The target is a ComN-like post-transcriptional regulator from Alicyclobacillus.

Target sequence: MDPFQLPSIAEHKAAILDLCRAKIEEFKLLGYDQVDFDEFWSYIESKVRFGIQLHELVELILSVRITDYMNYLTVNAYRQLDGGFGEPSRS

Starting nanobody (the binder), numbered sequentially along its chain: EVQLVESGGGLVQPGGSLRLSCVGSGRRFGLYIMGWYRQAPGQEPEFLARIFNPDDIKYADSVKGRFTISRDLAKSTVYLQMDYLKPEDTAVYYCNAESILTEREAWGQGTQVTVSS

Here is the predicted structure of the unmutated complex.
């Protein structure tokens, strides 16, 4: 017996994955061929709002711009290096 | 890395109520199925409830009508409201998160719920 019934958005997993792969190929055509799928998916996860519907997720994936994605990678690299610029402790 | 921490367990009299909380960290959980399981000593783990979206909730028949799952994505938290508790509900309660699109899955360490007979 399967204790889980998949959510409606998960019923389209293959199509969503193909869309992500197509987006990554677009980045390759723009000259950015080092896009890791897991990092790209983490970017998508960072933009998701609670209760996102399928069409909103599709629109989110299709609308990713390489410049926004590269900025996300840059910010995450600084966080991994403990690279806060002394920014928050006092205003 | 995905981490889940349960809280809210304890000792309660039969007929009482408890609210369990599960706080997630290390990743955004908007594309995760969140769930609750329990395991009593010497028994197999039992599914209780899962939630993805407000309209996408499932309960095990054994707890339907007594337990309510909910979540607050802003706090990365999922809750299990347990009402009309019975001694048979005594178990360790576990929170689970499963990605809908990847192979990532996480479990909490569990919280003990004891319903005194």
């Amino acid at each position: 017996m399967d204790p889980f019934q998949l959510p409606s958005i998960a019923e389209h997993k293959a199509a969503i994955l193909d869309l992500c792969r197509a987006k990554i190929e677009e980045f390759k055509l723009l000259g950015y061929d080092q896009v890791d799928f897991d990092e790209f998916w983490s970017y998508i996860e960072s933009k998701v709002r609670f209760g996102i519907q399928l069409h909103e997720l599709v629109e989110l994936i299709l609308s990713v711009r390489i410049t926004d994605y590269m900025n996300y990678l840059t910010v995450n690299a600084y966080r991994q290096l403990d690279g806060g610029f002394g920014e928050p402790s006092r205003s | 890395e995905v981490q889940l921490v349960e809280s809210g367990g304890g000792l309660v009299q039969p007929g009482g109520s408890l609210r369990l909380s599960c706080v997630g960290s290390g990743r955004r959980f908007g594309l995760y199925i969140m769930g609750w399981y329990r395991q009593a000593p010497g028994q197999e783990p039992e599914f209780l409830a899962r939630i993805f979206n407000p309209d996408d909730i499932k309960y095990a028949d054994s707890v339907k009508g007594r337990f309510t799952i909910s979540r607050d994505l802003a706090k990365s938290t999922v809750y299990l409201q347990m009402d009309y508790l019975k001694p048979e509900d005594t178990a360790v309660y576990y929170c689970n998160a499963e990605s809908i699109l990847t192979e990532r899955e996480a479990w909490g360490q569990g919280t003990q719920v004891t319903v005194s007979s």

Every structure and outcome here is a model's prediction, untested by experiment.

Problem: The binder's Arg50, in CDR2, lies against target Gln5 and hydrogen-bonds to its backbone. What does R50L do?

Solution: The mutant is a far better predicted binder and becomes the best design so far. Leu50 touches target Gln5 and Leu6, and the pose shifts, bringing binder Ile33 against target Leu6 and Ile9. A nonpolar side chain probably suits this greasy stretch well enough to outweigh the lost hydrogen bond.

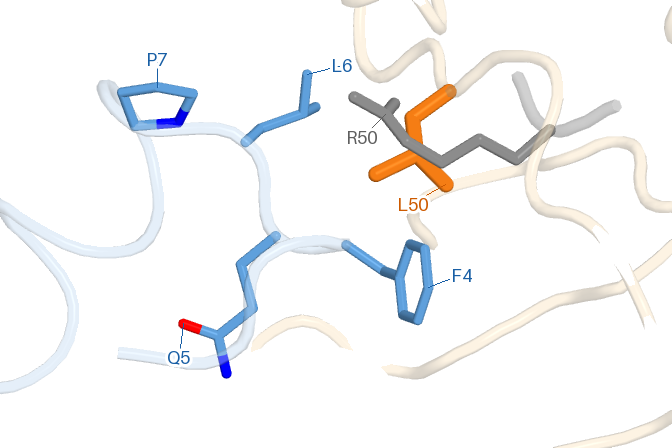
R50L beside target Gln5 and Leu6, with the old side chain gray, the new one orange and target residues blue. Dashes in these pictures mark polar contacts in a single prediction; only those that persist from model to model count as bonds in the text.

Problem: Binder Leu31 (CDR1) nestles among target Trp41, Ile44, Glu45, Val48 and Leu57, Lys58 (CDR2) grazes target Gln5 and Leu6, and Thr102 (CDR3) rests on target Trp41. How do L31I, K58A and T102S fare together?

Solution: They score far below the best design so far, and the model cannot place the mutant reliably. Isoleucine's earlier branch may fit poorly, and the smaller residues offer less surface, but the effects cannot be separated.

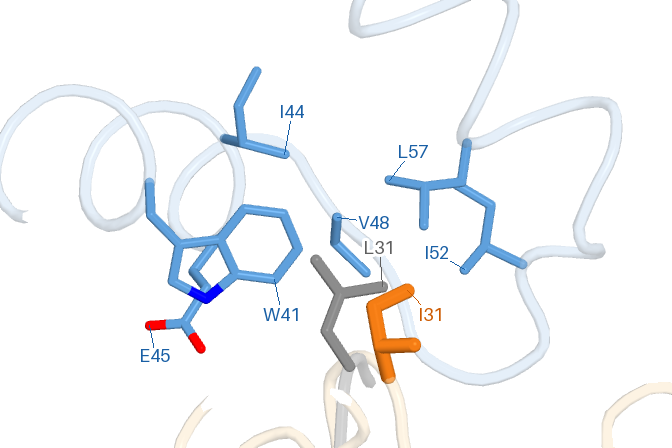
L31I with target Trp41, Ile44, Val48 and Leu57.

Problem: Binder Asp56, in CDR2, hydrogen-bonds to target Ser8. What follows from D56T?

Solution: The substitution is predicted to be severely damaging, leaving the binding geometry uncertain. Threonine can form hydrogen bonds too, so aspartate's particular shape and charged acceptor group probably matter.

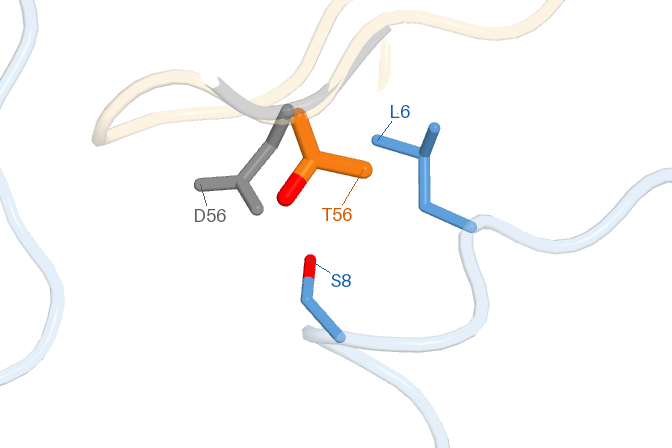
D56T laid onto the earlier pose, near target Leu6 and Ser8.

Problem: Binder Leu101, in CDR3, sits among target Ile16, Leu17, Phe37 and Trp41. What is the effect of L101Y?

Solution: It is expected to reduce affinity sharply, and no dependable pose emerges. These helical residues form a hydrophobic pocket that may not accommodate a rigid ring tipped with a hydroxyl.

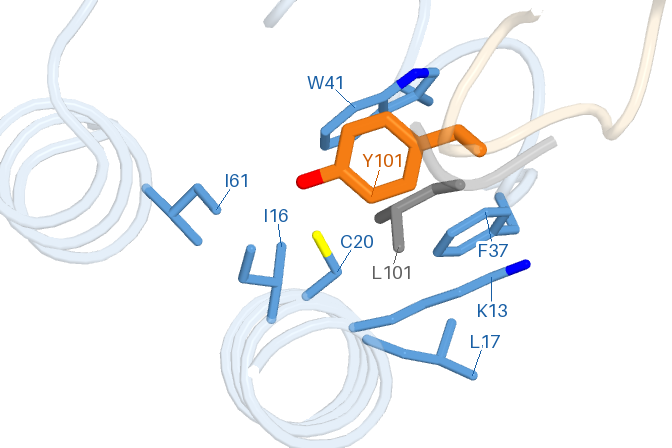
L101Y laid onto the earlier pose, among target Ile16, Leu17, Phe37 and Trp41.

Problem: With binder Leu101 still in that pocket, how does L101S compare?

Solution: This mutant is also a much poorer predicted binder, with no trustworthy placement. Small, polar serine would presumably leave the pocket unfilled.

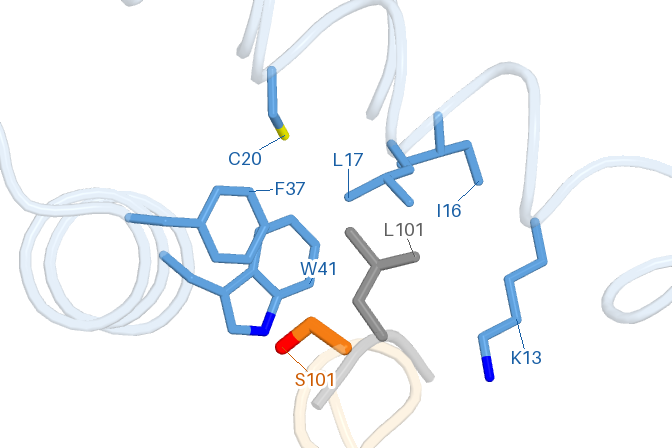
L101S laid onto the earlier pose, among target Ile16, Leu17, Phe37 and Trp41.

Problem: Binder Phe52, in CDR2, leans on target Ile9. What happens when F52Y adds a hydroxyl?

Solution: The mutant scores below the best design so far. Tyr52 keeps the Ile9 contact and hydrogen-bonds to the backbone of target Ile52, while binder Asn53 loses its bond to that residue's backbone. The new bond seems merely to replace an existing one, perhaps at the cost of stripping water from the hydroxyl.

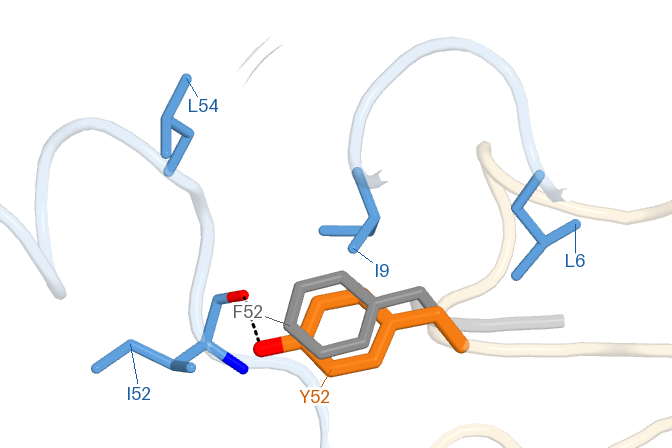
F52Y near target Ile9 and Ile52.

Problem: Binder Ile100, in CDR3, contacts target Ile9 and Trp41. What comes of I100V, which removes one carbon?

Solution: A large loss of affinity is predicted. Val100 only skims target Ile9, Lys13 and Trp41, and binder Arg104 loses its salt bridge to target Glu45. Isoleucine's extra reach may help seat the whole loop.

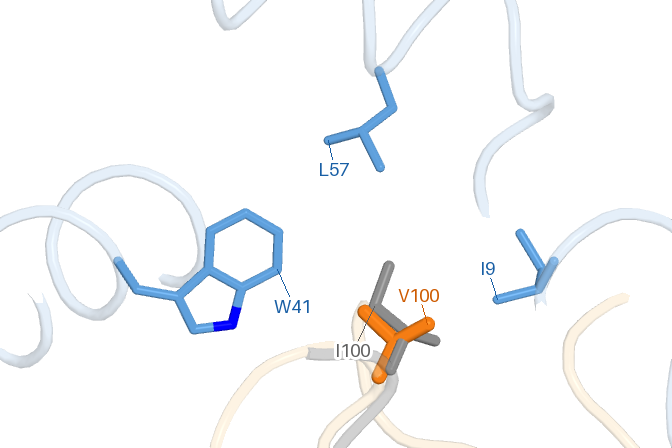
I100V with target Ile9, Trp41 and Leu57.

Problem: Binder Arg104, in CDR3, forms a salt bridge with target Glu45. How does R104N fare?

Solution: It is predicted to be highly damaging. Asn104 makes no lasting contact with the target, probably because it lacks both the length and the positive charge to pair with the glutamate.

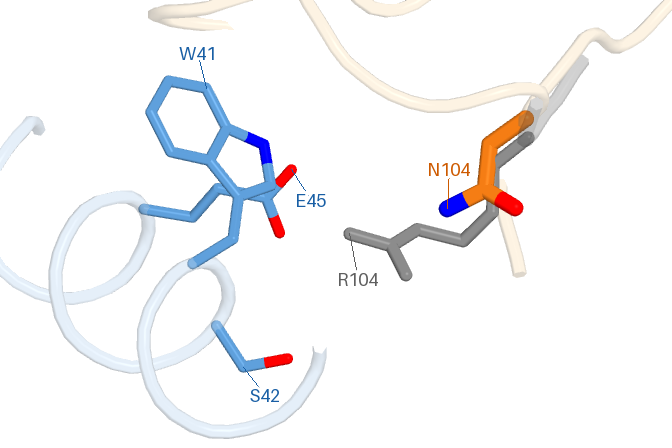
R104N near target Trp41, Ser42 and Glu45.

Problem: In the binder's CDR1, Gly30 brushes target Val48, Gly51 and Ile52, and Tyr32 brushes Glu45. Binder Asn53, in CDR2, hydrogen-bonds to the target's Ile52 backbone. What do G30Y, Y32R and N53I do together?

Solution: The mutant is a far poorer predicted binder. In a shifted pose, Tyr30 spreads over the target loop from Val48 to Ile52 and makes backbone hydrogen bonds, Ile53 meets target Ile52, Gln53 and Leu54, and Arg32 finds no steady partner. Binder Arg27 loses its salt bridge to target Glu45, and binder Arg28 its hold on target Ser46. These losses and the missing Asn53 bond may outweigh the gains, though no single substitution can be blamed.

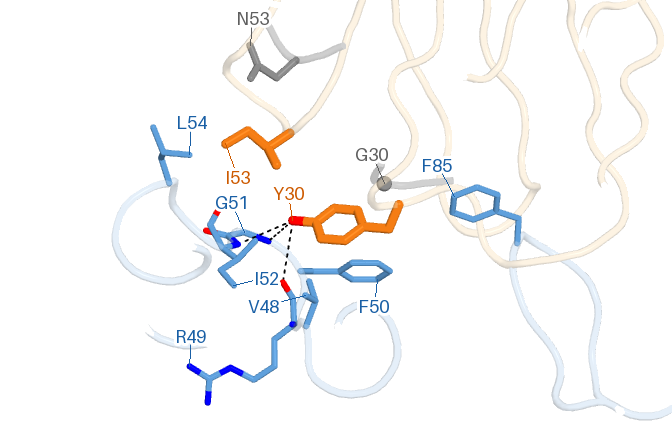
G30Y and N53I along the target loop from Val48 to Ile52.

Problem: Binder Ile33 (CDR1) contacts target Leu6 and Ile9, Lys58 lightly touches target Gln5 and Leu6, and Leu101 occupies its pocket. What results from combining I33F, K58S and L101F?

Solution: The combination scores far below the best design so far, without a credible pose. Either new ring might crowd its site, or the lysine might be missed; this mutant alone cannot say which.

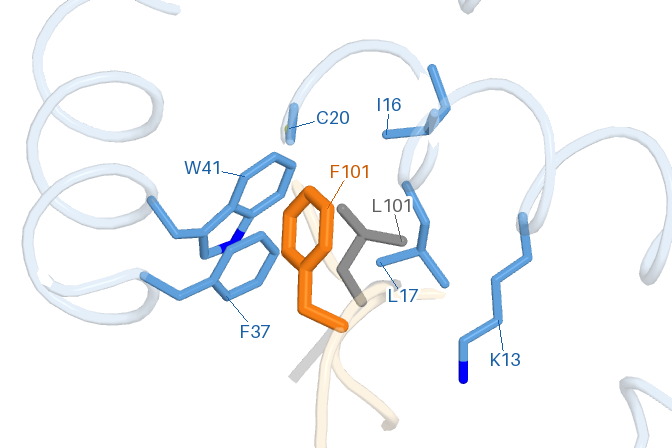
L101F among target Ile16, Leu17, Phe37 and Trp41.

Problem: Binder Ile33 lies against target Leu6 and Ile9. What does I33N do?

Solution: Predicted affinity falls steeply, and the pose is unresolved. A polar amide is probably a poor partner for these hydrocarbon side chains.

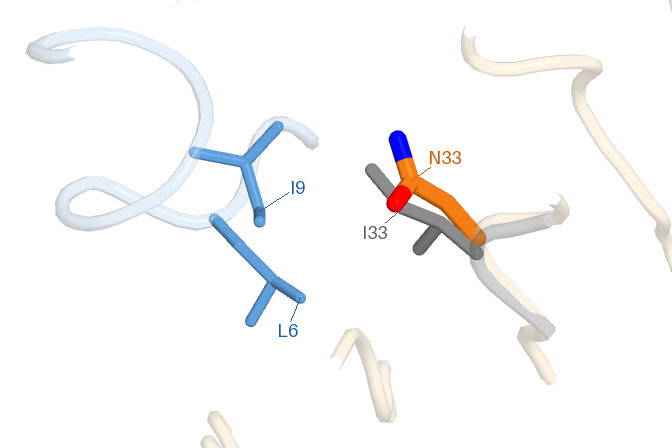
I33N laid onto the earlier pose, beside target Leu6 and Ile9.

Problem: Binder Asn53 hydrogen-bonds to the backbone of target Ile52. How does N53Y compare?

Solution: It is a much poorer predicted binder that the model cannot position with confidence. Tyrosine, like the isoleucine tried earlier, probably cannot reproduce the small amide's bond to the backbone.

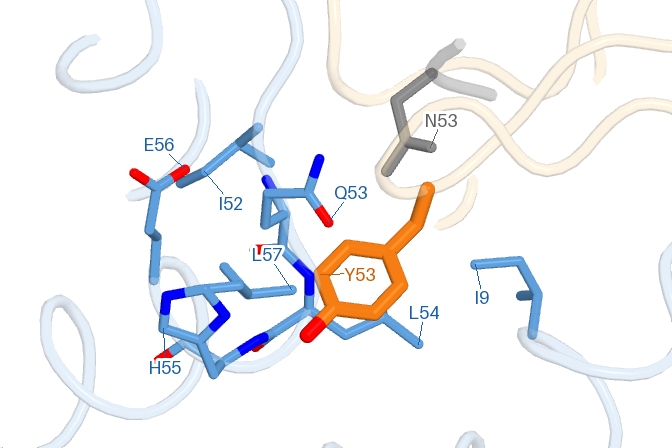
N53Y laid onto the earlier pose, near target Ile52, Gln53 and Leu54.

Problem: Binder Leu101 touches target Ile16, Leu17, Phe37 and Trp41. What does L101F do alone?

Solution: It is predicted to be very damaging, again with no reliable pose, and could by itself account for the result of the triple mutant containing it. Since phenylalanine, tyrosine and serine all fare badly, the pocket appears to select for leucine's size and shape as well as hydrophobicity.

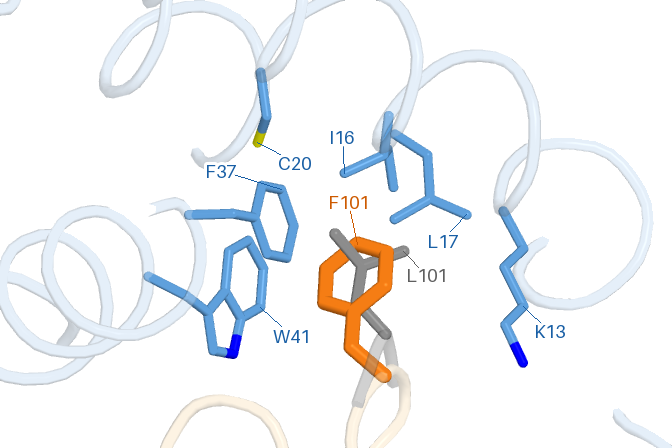
L101F with target Ile16, Leu17, Phe37 and Trp41.

Problem: Binder Arg28 (CDR1) touches target Ser46 and hydrogen-bonds to its backbone, Ile33 meets target Leu6 and Ile9, and Phe52 also meets Ile9. What follows from R28K, I33V and F52M together?

Solution: They are expected to reduce affinity greatly, and the mutant's placement is uncertain. Each keeps the broad chemical class but gives up something: a guanidinium group, a carbon or a flat ring. Which loss matters is unresolved.

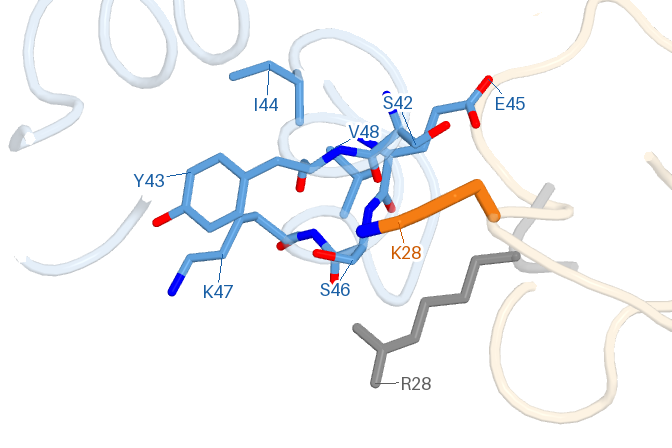
R28K laid onto the earlier pose, near target Glu45, Ser46 and Val48.

Problem: Binder Ile33 still rests against target Leu6 and Ile9. What does I33F do alone?

Solution: The substitution is predicted to be advantageous, and this mutant, carrying R50L and I33F, becomes the best design so far. Phe33 keeps both contacts and adds target Pro7 and Ala10. Binder Leu50 also reaches Pro7, although binder Ile100 loses touch with Ile9. The larger hydrophobic side chain seems to cover this patch more fully, a benefit hidden when it came with K58S and L101F.

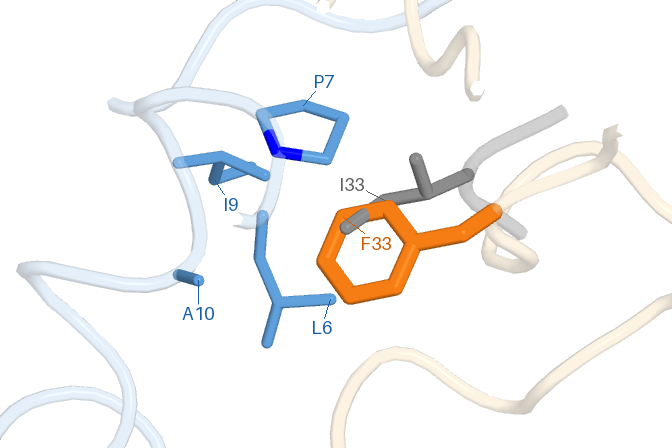
I33F with target Leu6, Pro7, Ile9 and Ala10.

Problem: In the binder, Phe29 (CDR1) has no persistent target contact, Gly30 grazes target Val48, and Thr102 rests on target Trp41. How do F29L, G30L and T102I fare together?

Solution: They are expected to enhance affinity, and all three join the best design so far. Leu30 lies against target Val48 and Phe50, Ile102 spans target Phe37, Asp38 and Trp41, and Leu29 remains without a steady partner. Binder Arg28 trades its bond with the target backbone at Ser46 for bonds at Glu45 and Val48. Added hydrophobic contact is a plausible cause, but no substitution can take individual credit.

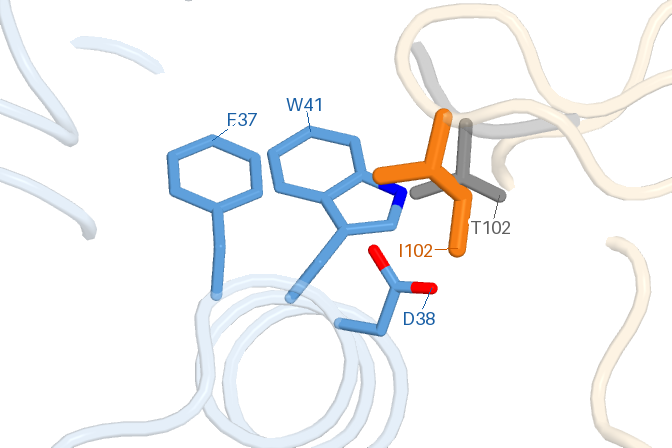
T102I with target Phe37, Asp38 and Trp41.

Problem: Binder Arg28 now hydrogen-bonds to the backbones of target Glu45 and Val48 and touches Ser46. What is the effect of R28P?

Solution: The mutant scores far below the best design so far. Pro28 touches Glu45 but cannot donate hydrogen bonds. The binder's Leu31, Phe33 and Leu50 also lose contact with target Leu57, Ile9 and Pro7, respectively, suggesting that the arginine helps anchor the wider interface.

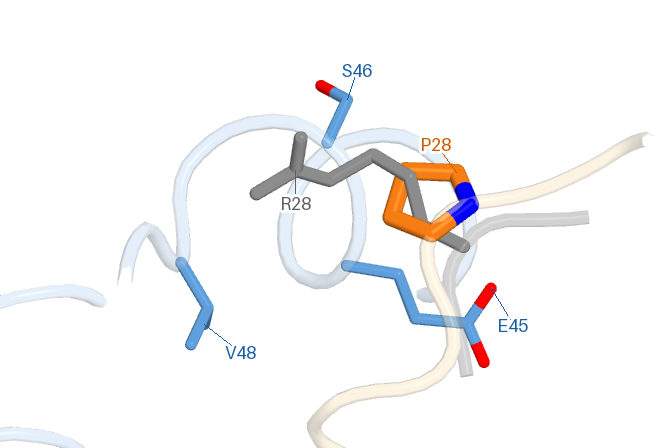
R28P near target Glu45, Ser46 and Val48.

Problem: Binder Asp56 now lies against target Pro7 and Ser8, hydrogen-bonding to the Ser8 side chain and the backbones of Ser8 and Ile9. What comes of D56R?

Solution: It is a far poorer predicted binder, with no dependable pose. Aspartate probably caps the start of this target helix by accepting bonds from exposed backbone NH groups. Long, positive arginine is unsuited to that role, and threonine seems an inadequate stand-in too.

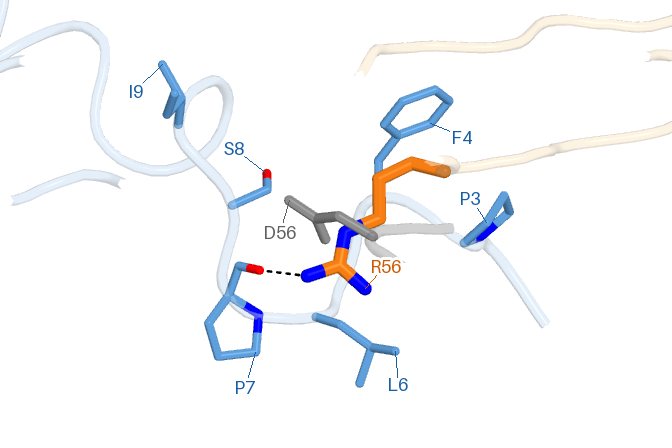
D56R near target Pro7, Ser8 and Ile9.

Problem: Binder Tyr32, in CDR1, makes only glancing contact with target Glu45. What does Y32P do?

Solution: It is predicted to be severely damaging, and the model settles on no convincing pose. So slight a contact does not explain this. Proline may distort the backbone between binder Leu31 and Phe33, or the tyrosine may support the loop itself.

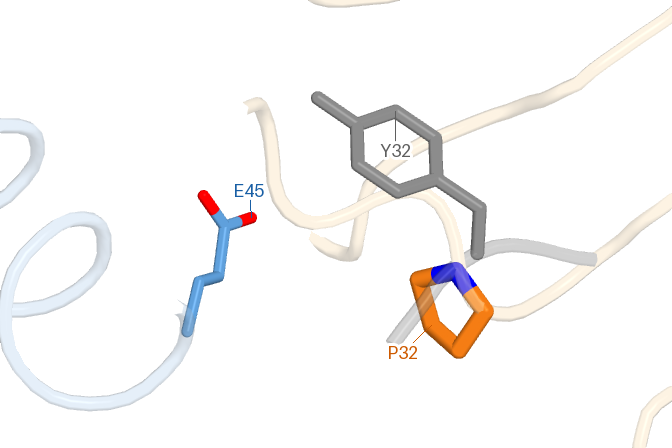
Y32P laid onto the earlier pose, near target Glu45.

The best design overall carries F29L, G30L, I33F, R50L and T102I. It is a far better predicted binder than the starting nanobody, and its interface is modelled with confidence.

Final sequence: EVQLVESGGGLVQPGGSLRLSCVGSGRRLLLYFMGWYRQAPGQEPEFLALIFNPDDIKYADSVKGRFTISRDLAKSTVYLQMDYLKPEDTAVYYCNAESILIEREAWGQGTQVTVSS

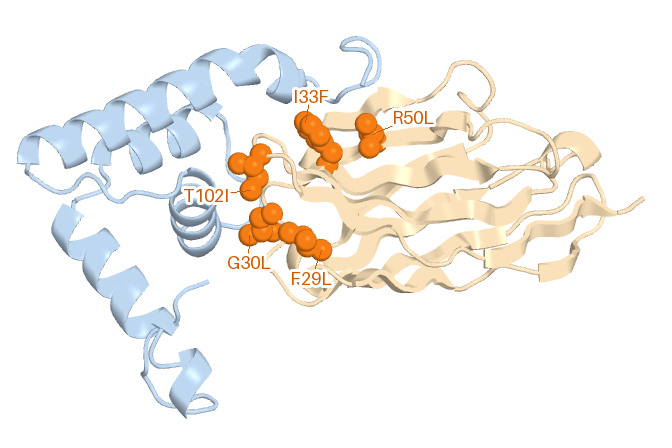
The final complex, with the target pale blue, the binder pale orange and side chains that differ from the start as orange spheres.

The predictions favor hydrophobic side chains sized to each part of this target. The target's N-terminal patch around Leu6, Pro7 and Ile9 suits leucine at binder position 50 and phenylalanine at 33 and 52. The pocket formed by target Ile16, Leu17, Phe37 and Trp41 prefers leucine at binder position 101, with isoleucine alongside at 100. The binder's Leu30, Leu31 and Ile102 extend the coverage around target Phe50, Val48 and Trp41, though they were varied only in combinations.

The favored polar residues have specific partners: binder Asp56 at the helix start around target Ser8, Asn53 at the target's Ile52 backbone, Arg28 at its Glu45 and Val48 backbones, and Arg104, along with the unvaried Arg27, at the Glu45 side chain. The predictions argue against disturbing these pairings, placing a ring or a small polar residue at binder position 101, shortening 100, making 33 polar, adding a hydroxyl at 52, or putting proline at 28 or 32.